Redesigning a minibinder against an AlpA family transcriptional regulator

The surface covered by this 94-residue minibinder is rich in arginine and lysine, and spans a helix bearing an exposed tyrosine, nearby strands and several loops. It belongs to an AlpA family transcriptional regulator from Geobacteraceae. All structures and binding changes described here are computational predictions, not observations.

Target sequence: MNSRNELPGDGYVRLHQIIGQREITEEQAAANRKAGRGPRVARPAITPLFPISRAGWYAGIKKGIYPPPVKLSERIAAWPVDSIRALLDRHA

Starting binder: MEEAREVDDEELREALRELLPSIVRLVREMEGEPEDKEDMFMEIIMQYEKAKGVDIDPEKALRLFRIVRRIVEELKKRGVGAEEAIEILKEVLQ

Modelled complex:
């Protein structure tokens, strides 16, 4: 099942809301917990707004092509919606 | 206008060897999804790049990080402590 990924009106988004993410079912999460590796919590698939790899995203940040993150906390990086909207508009 | 030169594979391994205490702590202690840890690793790499004046290819860095992460996870499962894991990984990254 494929959910459409839509930007909020303002605020921030996480990287998986930009480049998408693959589904992890509860069955897979349980297997991963038993194995001691991999995603430990079930999560839905998210259709990418900008379908590139994580490495490609960071390469673009370094080149100044994509906006840098803002730290919402020590361990949470996010991107302002306005920055992502501007990026998408340039490629429309 | 000054651009840093991209490091070669040996320089990348040296960078990761220097960062092992941070990487091992990240992998062992941070709760969250593997992708969150990859994002924090990339922040560590970008700080290293700025401090050293170098350019590290994100794809090569993430590929190597994923290997290191798997090793750290396995060592933790076997009861190996963080300091011993760092020493083992220094040898792996020779």
């Amino acid at each position: 099942m494929n959910s459409r990924n839509e930007l909020p009106g303002d605020g921030y988004v996480r990287l998986h809301q930009i480049i998408g993410q693959r589904e992890i079912t509860e069955e897979q999460a349980a297997a991963n917990r038993k194995a001691g590796r991999g995603p430990r919590v079930a999560r839905p698939a998210i259709t990418p707004l900008f379908p590139i790899s994580r490495a490609g995203w960071y390469a673009g940040i370094k080149k100044g092509i994509y906006p840098p993150p803002v730290k919402l906390s020590e361990r949470i990086a996010a991107w302002p919606v306005d920055s992502i909207r501007a990026l998408l508009d340039r490629h429309a | 206008m000054e651009e840093a030169r991209e490091v070669d594979d040996e320089e990348l391994r040296e960078a990761l060897r220097e960062l092992l205490p941070s990487i091992v702590r990240l992998v062992r202690e941070m709760e969250g999804e593997p992708e969150d840890k990859e994002d924090m690793f990339m922040e560590i790499i970008m700080q290293y790049e700025k401090a050293k004046g170098v350019d590290i290819d994100p794809e090569k860095a993430l590929r190597l990080f994923r290997i290191v992460r798997r090793i750290v996870e396995e060592l933790k499962k076997r009861g190996v402590g963080a300091e011993e894991a760092i020493e083992i990984l220094k040898e792996v990254l020779q």

The binder's second helix supplies most contacts, pairing acidic side chains with the target's positive charges and laying methionines against target Tyr58. Each round makes substitutions in the incumbent, the best binder so far.

Round 1 tries D39V, and predicted affinity is far lower. Binder Asp39, in the second helix, forms a salt bridge with target Arg54 and a hydrogen bond to target Tyr58. Valine can make neither and only grazes the surface, which probably explains the loss.

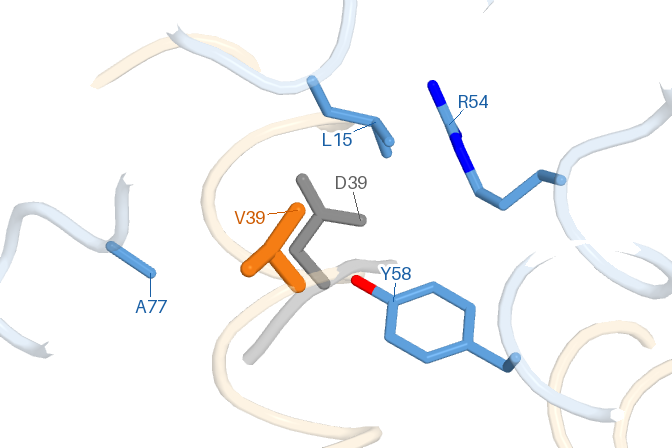
D39V near target Leu15, Arg54, Tyr58 and Ala77, with the old side chain gray, the new one orange and target residues blue. Each close-up shows one of several predicted models, with close polar atoms joined by dashes; the text follows the consensus of the predictions, so the two can differ.

Round 2, M40W+D55Y+P58M, scores far below the incumbent. Binder residue 40 shifts from target Arg75 to Glu74, the new tyrosine touches target Lys62 without aspartate's salt bridge, and the new methionine loses proline's contacts with target Tyr58 and Ala59. Any of these could contribute.

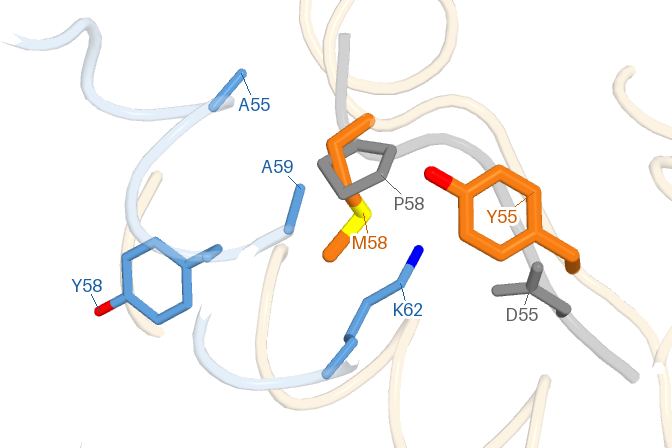
P58M and D55Y with target Ala55, Tyr58, Ala59 and Lys62.

In round 3, E43P leaves predicted affinity about unchanged and is not kept. The second helix gives up a salt bridge to target Lys71, and proline only brushes target Pro69. Neighboring contacts are both gained and lost, suggesting that this bridge is dispensable or can be compensated for.

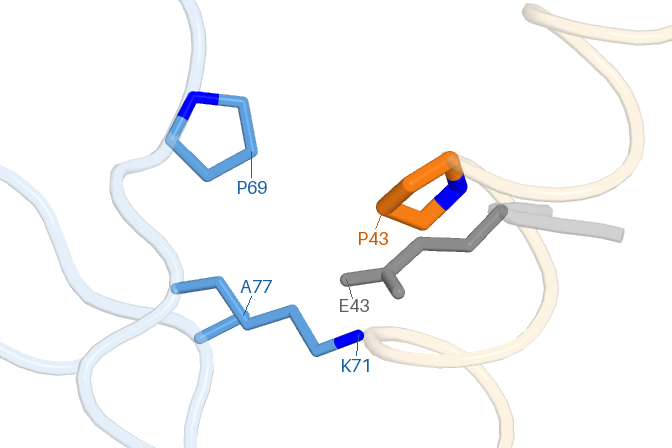
E43P with target Pro69, Lys71 and Ala77.

Round 4 makes E33A, which is computed to be strongly unfavorable. Binder Glu33, in the loop before the second helix, lightly touches target Pro39, Arg40, Val41 and Arg43; alanine reaches only the last. Such faint contacts hardly explain the drop, though attraction to the arginines may matter.

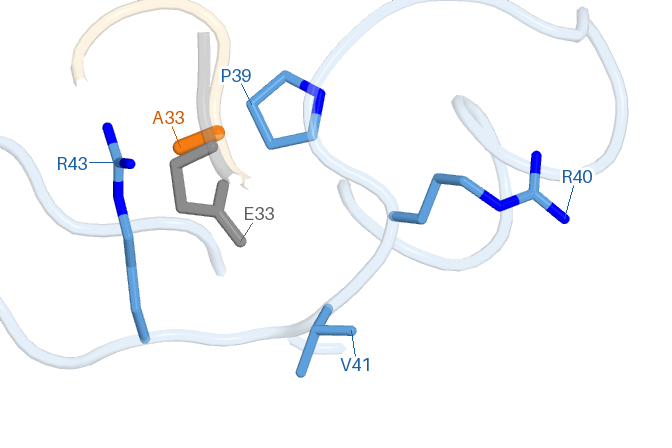
E33A beside target Pro39, Arg40, Val41 and Arg43.

With M46I in round 5, the design is expected to be a weaker binder. Binder Met46 extends from the second helix to target Tyr58 and Lys62, whereas isoleucine just skims the tyrosine. The shorter, branched side chain seems to lack the reach.

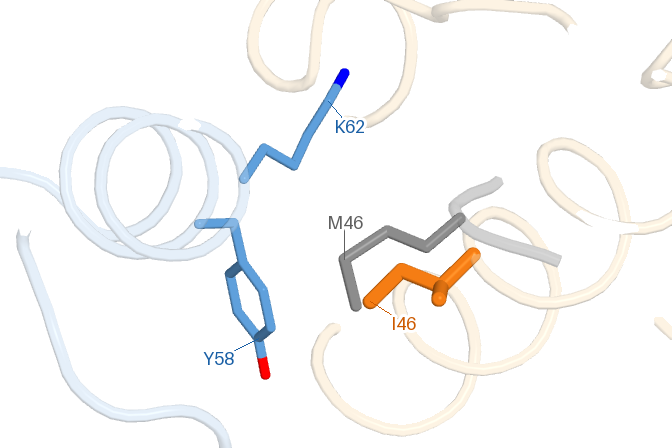
M46I with target Tyr58 and Lys62.

Round 6 introduces E31P, and predicted affinity is higher. Binder Glu31, a loop residue, has no lasting target contact, while proline rests against target Arg75. The added contact may help, as may proline's stiffening of the loop. E31P is carried forward.

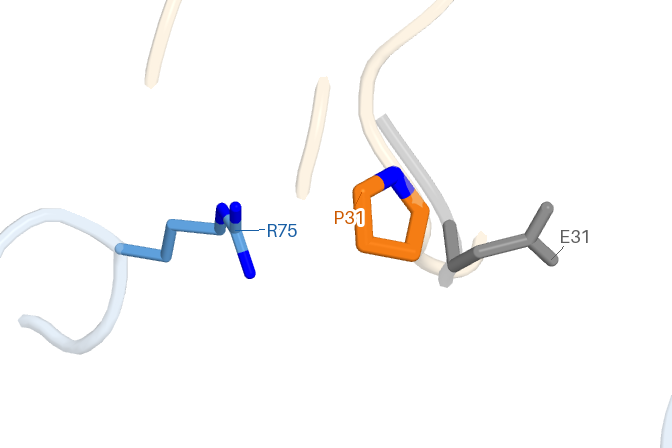
E31P beside target Arg75.

Round 7, D39M, scores far below the new incumbent. Methionine reaches target Ala77 but forfeits the polar bonds to target Arg54 and Tyr58. With both a small and a long hydrophobic replacement disfavored, the carboxylate appears to be what counts.

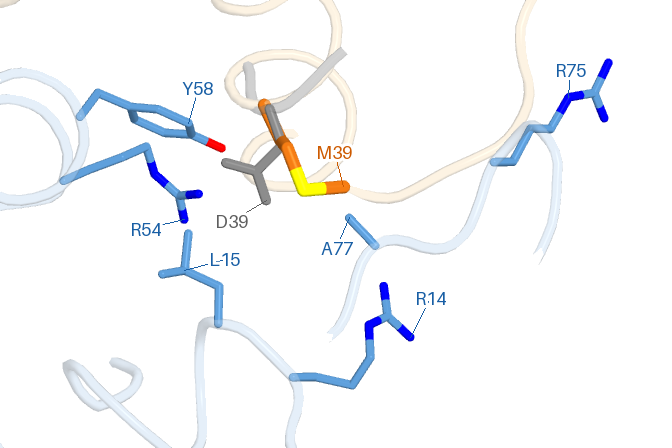
D39M among target Arg14, Leu15, Arg54, Tyr58, Arg75 and Ala77.

E59Y, in round 8, is computed to be roughly neutral. In the binder's third helix, tyrosine turns a glancing touch on target Ala55 into packing against target Ala55 and Gly56. The extra contact brings no evident benefit, and glutamate stays.

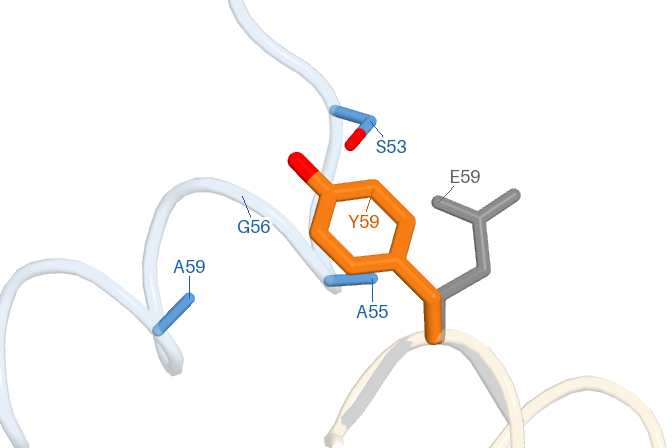
E59Y with target Ser53, Ala55, Gly56 and Ala59.

Round 9 tests E33L, giving a much lower predicted affinity. In the present incumbent, binder Glu33 hydrogen-bonds to the backbone of target Arg40. Leucine cannot do so, and some packing elsewhere also disappears. Hydrophobic bulk is apparently no substitute for the acid.

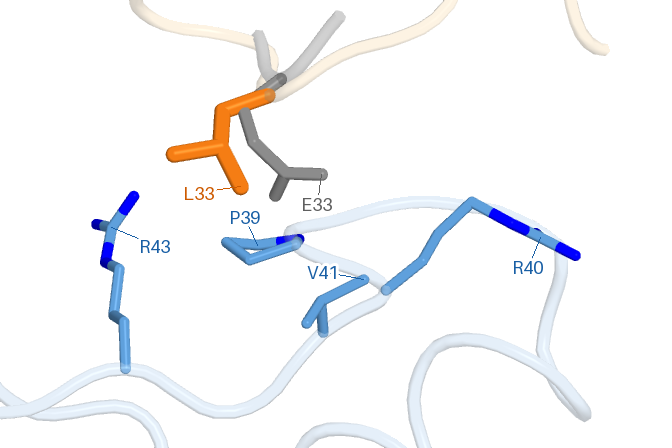
E33L beside target Pro39, Arg40, Val41 and Arg43.

Round 10 combines E33Q+I56Q+P58E and is computed to be highly unfavorable. Binder Gln33 loses hold of the target loop. Binder Gln56 retains the hydrogen bond to target Lys62, as expected for a bond made by the backbone. Binder Glu58 gains a salt bridge to that lysine but leaves target Tyr58. The loss at position 33 fits earlier rounds, although it is not isolated here.

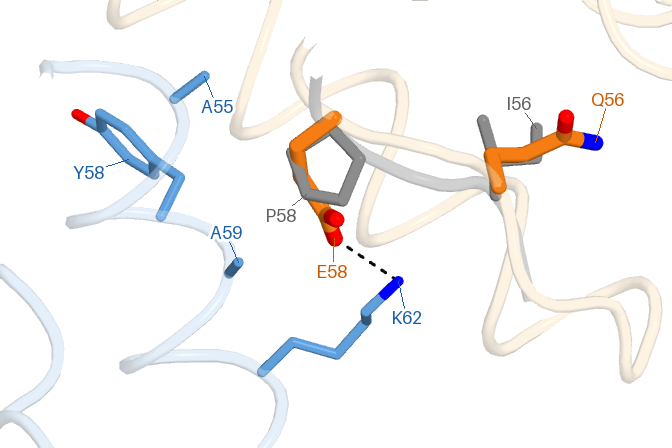
P58E and I56Q with target Ala55, Tyr58, Ala59 and Lys62.

In round 11, E33D+M42R+I71N scores far below the incumbent. The substitutions shorten the acid that reaches target Arg40, put a positive charge where methionine meets target Tyr58, and make a third-helix position without stable target contact polar. The variant cannot be placed reliably on the target, so its contacts are unknown.

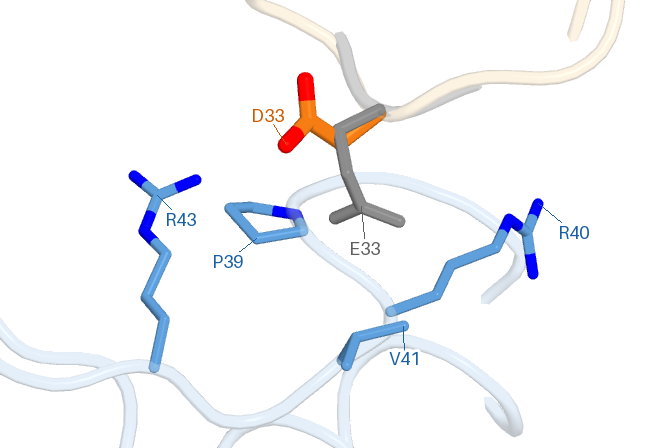
E33D, laid onto the incumbent's pose, near target Pro39, Arg40, Val41 and Arg43.

Round 12 brings P34R, expected to make a much weaker binder. Binder Pro34, at the start of the second helix, nestles against target Gly38 and Pro39. Arginine keeps only a trace of the glycine contact and adds positive charge near an arginine-rich loop.

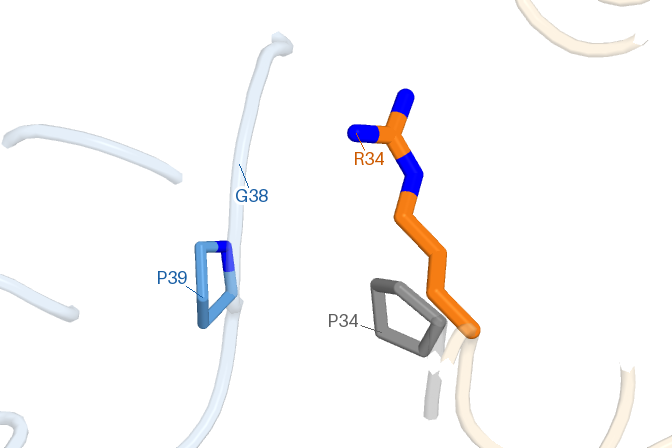
P34R with target Gly38 and Pro39.

Round 13 tries P34E, and predicted affinity is far lower. Glutamate scarcely meets the same target pair, and binder Glu33 loses its hydrogen bond to target Arg40. Since both charges fare badly, proline's shape and rigidity are the likelier requirement.

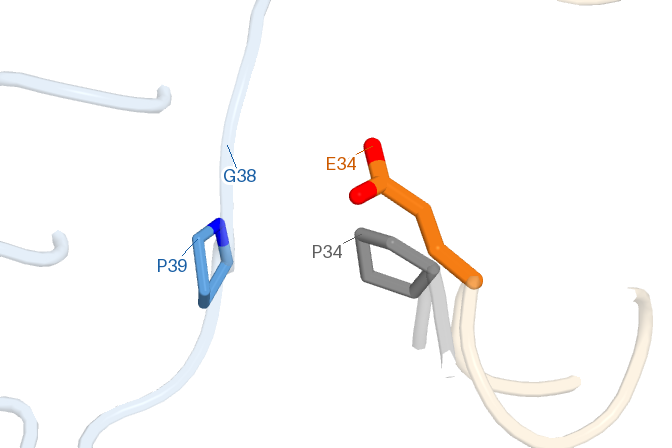
P34E with target Gly38 and Pro39.

E43D+E49Y+R70D, in round 14, is computed to be strongly unfavorable. Binder Asp43 keeps the salt bridge to target Lys71 but not the packing, binder Tyr49 touches target Lys62 without a charge pair, and binder Asp70 loses contact with target Arg37. The bridge from binder Asp36 to target Arg14 also disappears. The damage may be spread over several sites.

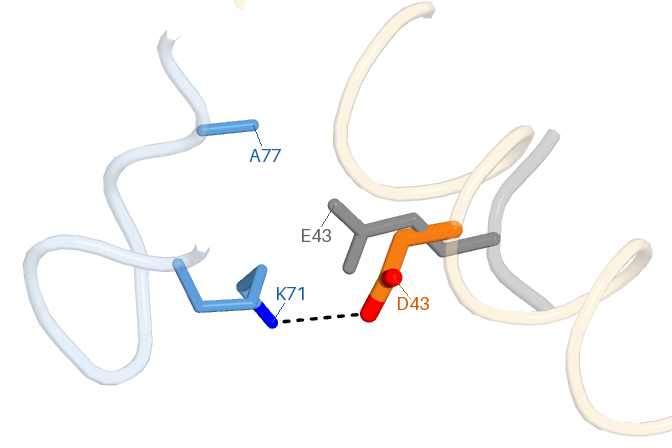
E43D with target Lys71 and Ala77.

Round 15, M30L+E43I+R70L, scores above the incumbent. Binder Leu30 loosens the loop's contact with target Arg75. Binder Ile43 exchanges the bridge to target Lys71 for packing against target Pro69, while binder Met40 gains contacts with target Lys71 and Glu74. In the third helix, binder Leu70 still lies against target Arg37, now without a like charge. Nonpolar packing and reduced repulsion are both plausible causes, but no single substitution can be credited. All three are carried forward.

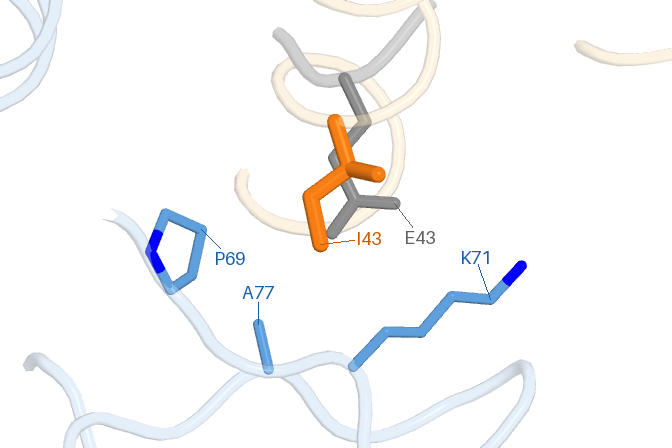
E43I with target Pro69, Lys71 and Ala77.

Round 16 makes E38Y+M42I+E74Q, for which predicted affinity is much lower. Binder Tyr38 still touches target Arg54 but lacks glutamate's salt bridge, binder Ile42 maintains contact with target Tyr58, and binder Gln74 loses a faint touch on target Arg37. Binder Glu33 and Pro34 also lose packing against the target loop. The lost charge pair and looser loop may both contribute, and the incumbent stands.

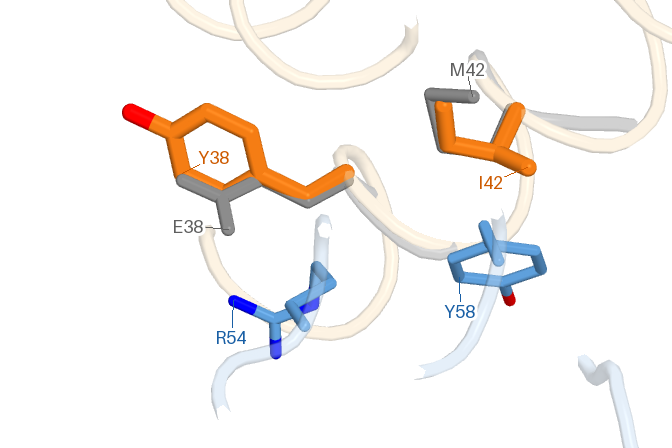
E38Y and M42I with target Arg54 and Tyr58.

The best design overall is M30L+E31P+E43I+R70L. It is expected to be a far stronger binder than the starting design, and its interface is predicted with confidence.

Final binder: MEEAREVDDEELREALRELLPSIVRLVRELPGEPEDKEDMFMIIIMQYEKAKGVDIDPEKALRLFRIVRLIVEELKKRGVGAEEAIEILKEVLQ

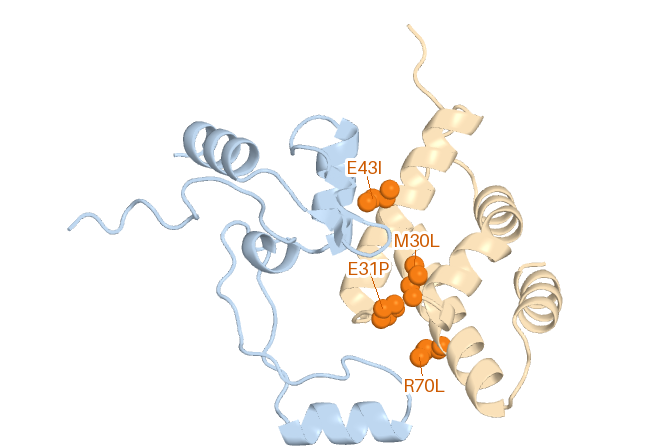
The final complex, with the target pale blue, the binder pale orange and side chains that differ from the start as orange spheres.

Against this target, the predictions favor precisely placed acids. The clearest cases are binder Asp39, engaging target Arg54 and Tyr58, and binder Glu33, at the backbone of target Arg40. The best design also keeps salt bridges from binder Glu35, Asp36 and Glu38 to target arginines, and from binder Glu49 and Asp55 to target Lys62, though none is tested alone.

Around these charges, the predictions favor proline at binder positions 31 and 34 and a long, flexible methionine at 46, which joins binder Met42 and Pro58 around target Tyr58. Branched hydrophobic residues at binder positions 30, 43 and 70 are favored as a set. The changes to avoid are removing the acids at binder positions 33 and 39, putting either charge at 34, and shortening the reach of 46.